Researcher: A proline sits in the loop between two strands of our target, probable prefoldin subunit 6 from Spirurina, with helices completing the site.

The target is MIMNNFVDRERNMVNRQQLEGQLTENNLVKTELDLLDDDATVYKLIGPVLVKQDLTEARQNVDKRIDYINTEIKRLEETMADAVKKQEEQKELLIKMQNSMKEMMSSTHK

The starting minibinder is GKPKYYALYFDERGENLPLAPYTDEEHELLMRLTRRVLRVVKASGGRMIPEVIAAKRAFNEAFRRVAARVAAERQ

Modeller: Every structure and binding effect here is predicted; none is measured. Each step makes swaps in the binder and is compared with the parent, the best design so far.

Researcher: What about Tyr9 to Phe in the first strand, with Val37 to Lys in the first helix?

Modeller: Computed binding goes down sharply. Tyr9 rests on target Leu45 and Val37 on target Val49, but the variant has no reliable placement. Charge beside a greasy valine is a plausible cause.

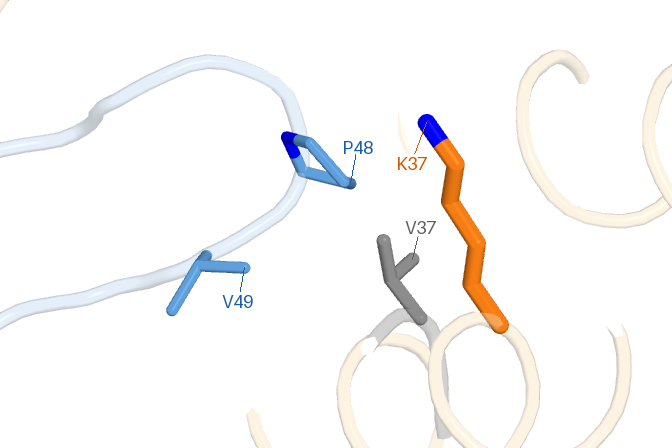
Val37 to Lys near target Pro48 and Val49, with old side chains gray, new ones orange and the target blue. Only one of the repeated predictions is pictured each time, with dashes for its possible hydrogen bonds; the description keeps to bonds found in a majority of the models.

Researcher: Tyr5 to Leu and Arg74 to Gln?

Modeller: The design ranks lower. Tyr5 lies against target Thr41, and Arg74 forms a salt bridge with target Glu32, which neutral glutamine cannot do. The new pose is too uncertain to say which matters.

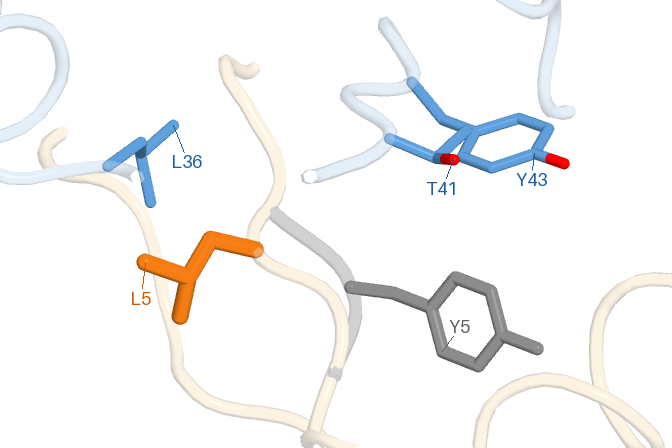
Tyr5 to Leu near target Leu36, Thr41 and Tyr43.

Researcher: Glu15 to Pro, Leu19 to Ala, Phe59 to Ile and Phe63 to Lys?

Modeller: This is expected to be a much weaker binder, with no dependable pose. Leu19 covers target Val29, Glu32 and Leu33, while both phenylalanines meet target Leu45. Shrinking or charging them probably sacrifices hydrophobic packing.

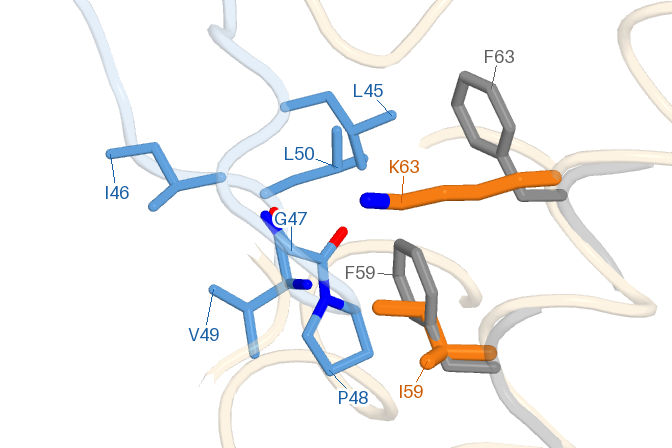
Phe59 to Ile and Phe63 to Lys, laid onto the parent's pose, near target Leu45 through Leu50.

Researcher: Phe59 to Tyr alone, in the second helix?

Modeller: The modelled interaction gets weaker, and the pose uncertain. Phe59 nestles among target Leu45, Pro48, Val49 and Leu50, a nonpolar patch that may accommodate a hydroxyl poorly.

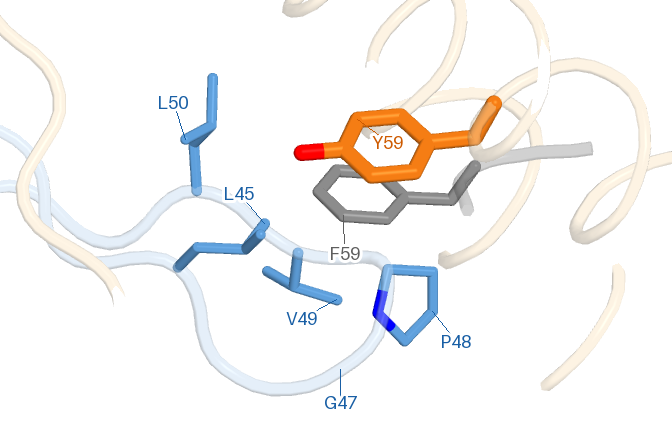
Phe59 to Tyr near target Leu45, Pro48, Val49 and Leu50.

Researcher: Tyr22 to Leu, in a loop?

Modeller: Computed binding goes up greatly, making this the parent. Tyr22 only grazes target Tyr43 and Leu50, and leucine just brushes the latter, so direct contacts don't explain it. Elsewhere, binder Tyr6 gains target Ala40, binder Glu15 gains target Gln22, and binder Phe10 trades target Arg65 for Lys44.

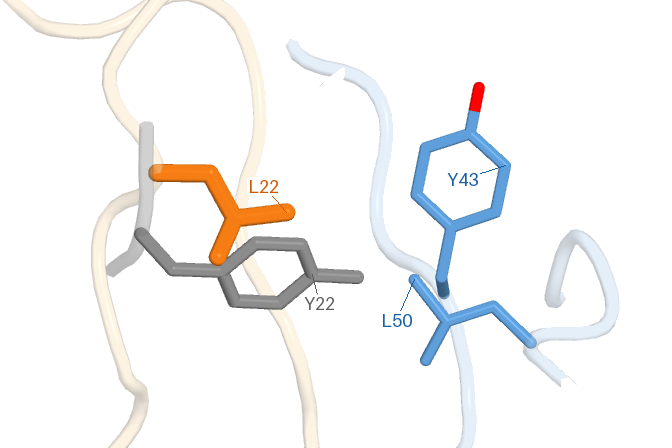
Tyr22 to Leu near target Tyr43 and Leu50.

Researcher: Lys4 to Pro, Leu8 to His, Arg13 to Asp and His27 to Phe?

Modeller: That ranks far lower. Proline, lacking an amide hydrogen, loses the backbone hydrogen bond to target Thr41, and Phe27 loses the hydrogen bond to target Tyr43. His8 keeps its strand pairing, though with a more polar side chain. The causes are inseparable.

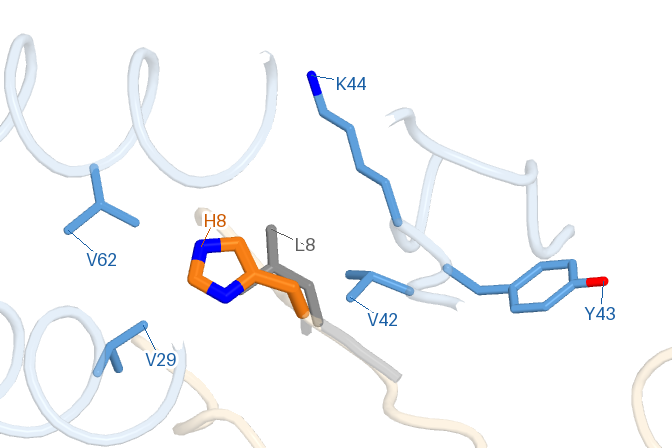
Leu8 to His near target Val29, Val42, Tyr43 and Val62.

Researcher: Phe59 to Asp?

Modeller: The modelled interaction gets much weaker. Aspartate keeps target Pro48 but gives up Leu45, Val49 and Leu50. A short, charged side chain seems unable to cover this patch.

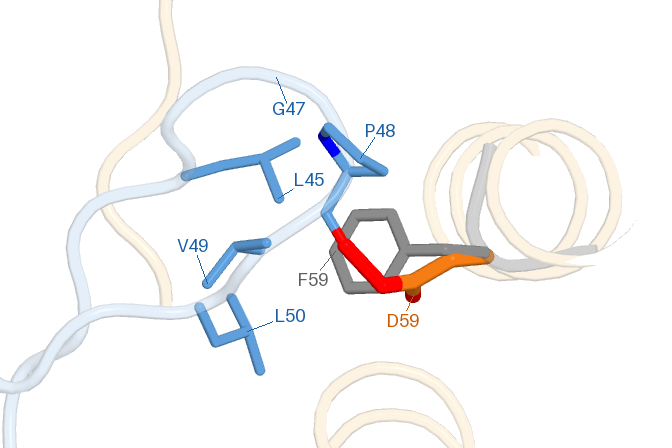
Phe59 to Asp near target Leu45, Pro48, Val49 and Leu50.

Researcher: Lys4 to Glu, Tyr6 to Phe, Leu30 to Phe and Leu38 to Val?

Modeller: Computed binding goes down steeply, leaving no trustworthy pose. The parent's Lys4 and Tyr6 pair with the target's strand, while Leu30 and Leu38 touch target Leu50 and Val49. Reshaping both surfaces may spoil the fit.

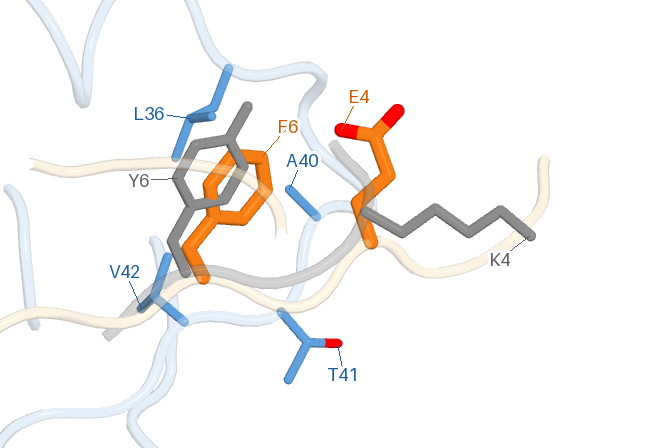
Tyr6 to Phe and Lys4 to Glu near target Leu36, Ala40, Thr41 and Val42.

Researcher: Leu38 to Glu, in the first helix?

Modeller: It ranks about level, and the parent stays. Glutamate nearly lets go of target Val49, and binder Arg74 loses its salt bridge, suggesting neither contact is essential.

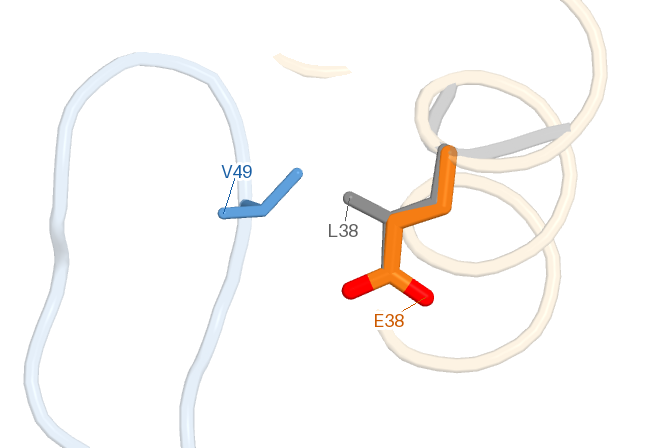
Leu38 to Glu near target Val49.

Researcher: Pro18 to Lys and Leu19 to Met, in the second strand?

Modeller: This is expected to be a stronger binder and becomes the parent. Position 18 exchanges contact with target Leu28 for a salt bridge to target Glu25. Flexible Met19 adds target Val29 to Glu32 and Leu33, though a backbone hydrogen bond goes. Either swap could be responsible.

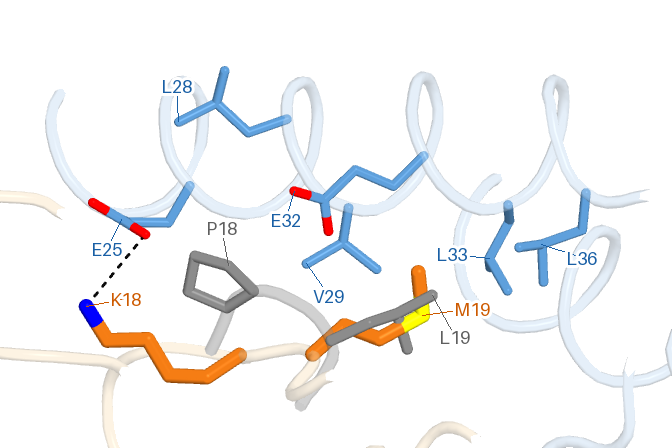
Leu19 to Met and Pro18 to Lys near target Glu25, Val29, Glu32 and Leu33.

Researcher: Lys4 to Leu and Asn60 to Thr?

Modeller: Computed binding hardly moves, so neither is kept. Leu4 retains the hydrogen bond to target Thr41, which needs only backbone, and position 60 still just skims target Pro48.

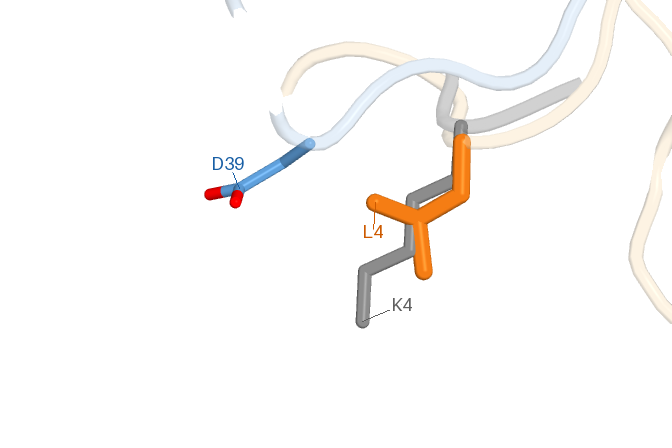
Lys4 to Leu near target Asp39.

Researcher: Glu15 to Ile, Lys56 to Glu, Phe59 to Tyr and Phe63 to Met?

Modeller: The modelled interaction gets weaker. Ile15 loses a backbone hydrogen bond to target Arg65, while Glu56 and Met63 keep their partners. Tyr59 hydrogen-bonds to target Val49's backbone but leaves target Leu45, perhaps a poor trade, given tyrosine's earlier result.

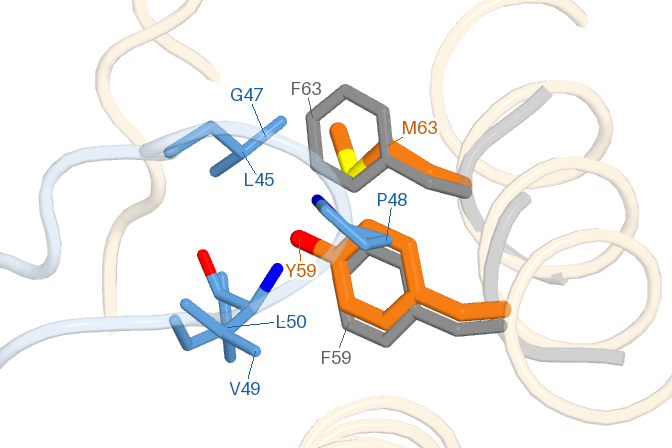
Phe59 to Tyr and Phe63 to Met near target Leu45, Pro48, Val49 and Leu50.

Researcher: Ala7 to Asp, Tyr9 to Glu, Leu17 to Tyr and Val37 to Tyr?

Modeller: Computed binding goes down a long way. Glu9 scarcely reaches target Leu45, Tyr17 leaves target Val29 and Val62 for Arg65, and Tyr37 adds target Pro48. Binder Tyr6 unpairs from target Thr41, so the new acids may be disrupting the first strand.

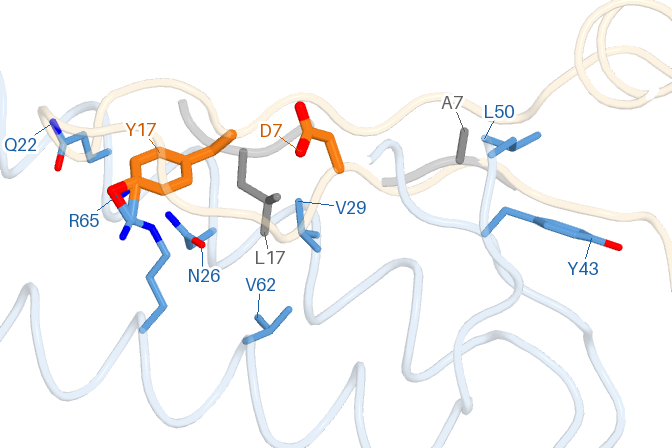
Leu17 to Tyr and Ala7 to Asp near target Val29, Tyr43, Leu50, Val62 and Arg65.

Researcher: Tyr6 to Met, Glu15 to Ala, Leu17 to Lys and Asn60 to His?

Modeller: The variant ranks lower. Met6 keeps the strand pairing but loses target Ala40, and Lys17 brings charge against target Val29 and Val62. Those may outweigh the new contacts of Ala15 with target Gln22 and His60 with target Pro48.

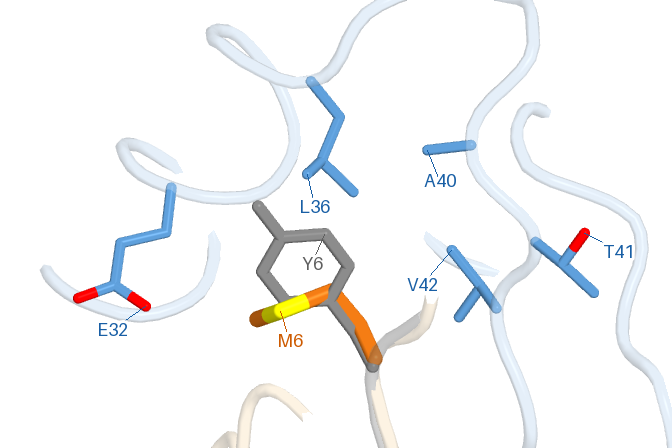
Tyr6 to Met near target Leu36, Ala40, Thr41 and Val42.

Researcher: Leu8 to Phe, in the first strand?

Modeller: It is expected to be a weaker binder. The ring keeps the strand pairing and target Val42, and adds target Val29 and Leu33. Contacts alone don't explain the drop; crowding might.

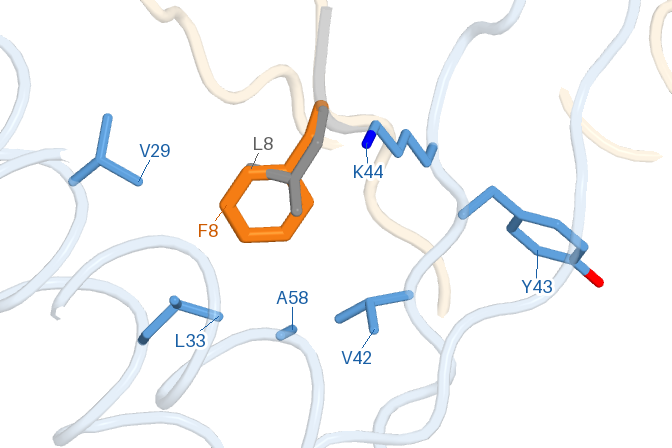
Leu8 to Phe near target Val29, Leu33 and Val42.

Researcher: Leu17 to Tyr, Glu25 to Arg, Val40 to Ala and Val66 to Ala?

Modeller: The modelled interaction gets stronger, and all four enter the parent. Tyr17 now keeps target Val29 and Val62, adds Asn61 and Arg65, and makes a backbone hydrogen bond to Asn26. The other swaps make no lasting target contact, so the ring spanning the helices is the likeliest contributor, though indirect effects are possible.

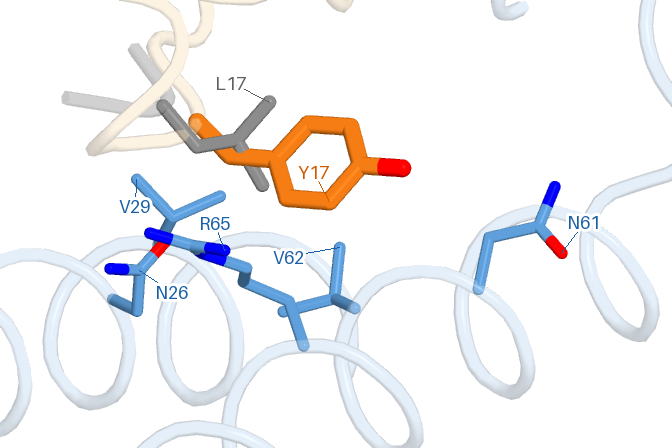
Leu17 to Tyr near target Asn26, Val29, Asn61, Val62 and Arg65.

Researcher: Tyr9 to Phe and Phe10 to Tyr?

Modeller: Computed binding holds steady, and the parent stands. The rings still meet target Leu45 and Arg65 respectively, so the hydroxyls seem unimportant. That points toward Lys37 in the first step.

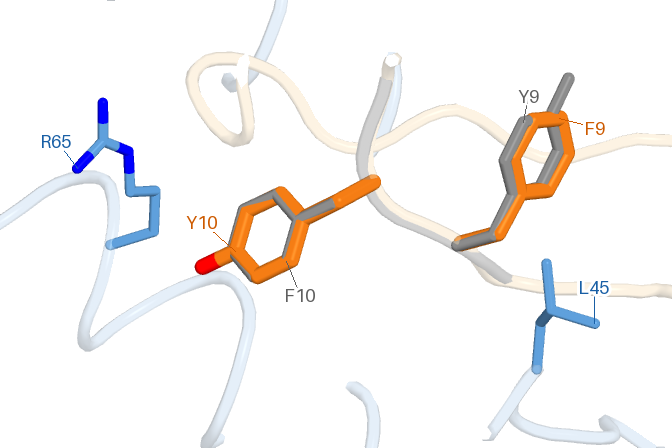
Tyr9 to Phe and Phe10 to Tyr near target Leu45 and Arg65.

Researcher: Lys4 to Ile, Glu15 to Asp, Tyr17 to Leu and Leu29 to Glu?

Modeller: This one ranks lower. Leu17 gives up target Asn26, Asn61 and Arg65, and the shorter Asp15 loses target Gln22 and Asn26. Contacts at positions 4 and 29 are unchanged. This supports tyrosine at 17 without isolating it.

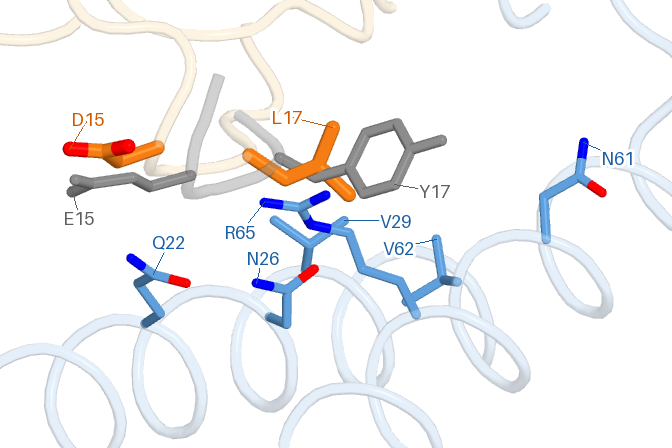
Tyr17 to Leu and Glu15 to Asp near target Gln22, Asn26, Asn61 and Arg65.

Researcher: Met19 to Arg?

Modeller: Computed binding goes down. Arginine forms a salt bridge with target Glu32 but abandons target Leu33 and Leu36, while binder Arg74 loses its own bridge to Glu32. It apparently swaps one ion pair for another and forfeits hydrophobic cover.

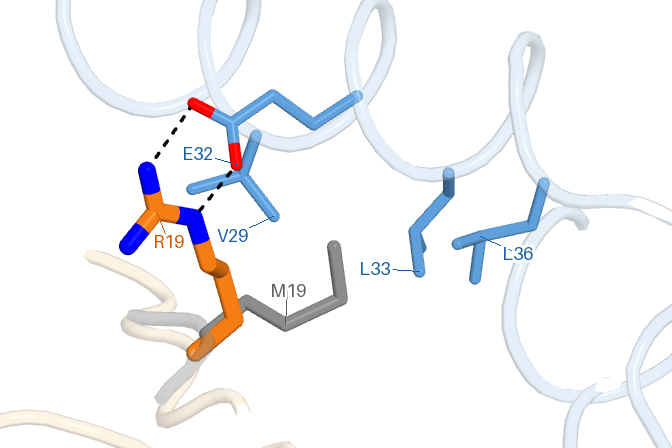
Met19 to Arg near target Val29, Glu32, Leu33 and Leu36.

Researcher: Which design comes out best overall?

Modeller: The current parent, which ranks far higher than the start and has a confidently predicted interface. It carries Leu17 to Tyr, Pro18 to Lys, Leu19 to Met, Tyr22 to Leu, Glu25 to Arg, Val40 to Ala and Val66 to Ala.

Its sequence is GKPKYYALYFDERGENYKMAPLTDREHELLMRLTRRVLRAVKASGGRMIPEVIAAKRAFNEAFRRAAARVAAERQ

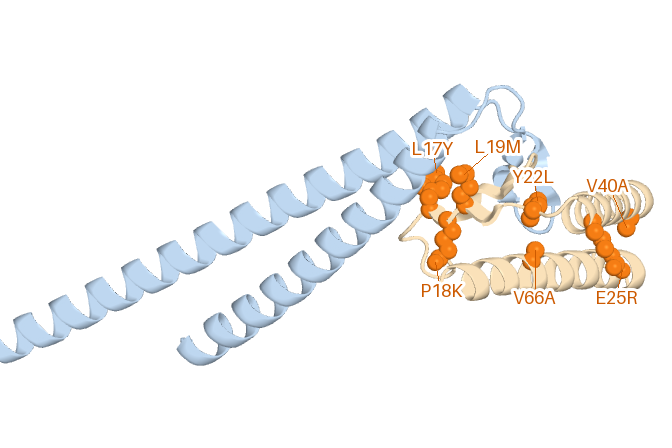
The whole final complex, target pale blue and binder pale orange, with side chains that differ from the start as orange spheres.

Researcher: What does this target want from a binder?

Modeller: The predictions favor a strand whose backbone, at binder positions 4, 6 and 8, pairs with target Thr41, Tyr43 and Leu45. They favor hydrophobic cover over target Leu45, Pro48, Val49 and Leu50, centred on binder Phe59 and supported by an aromatic at 9, Val37 and Phe63.

Against the target's helices, they favor leucine at binder position 8, a flexible nonpolar side chain at 19 and, less certainly, tyrosine at 17. Leucine at 22 is strongly preferred to tyrosine, for unclear reasons, while 4 and 38 look tolerant.

They disfavor tyrosine or aspartate at 59, phenylalanine at 8, arginine at 19 and, judging from combined swaps, proline or acids that disturb the pairing strand.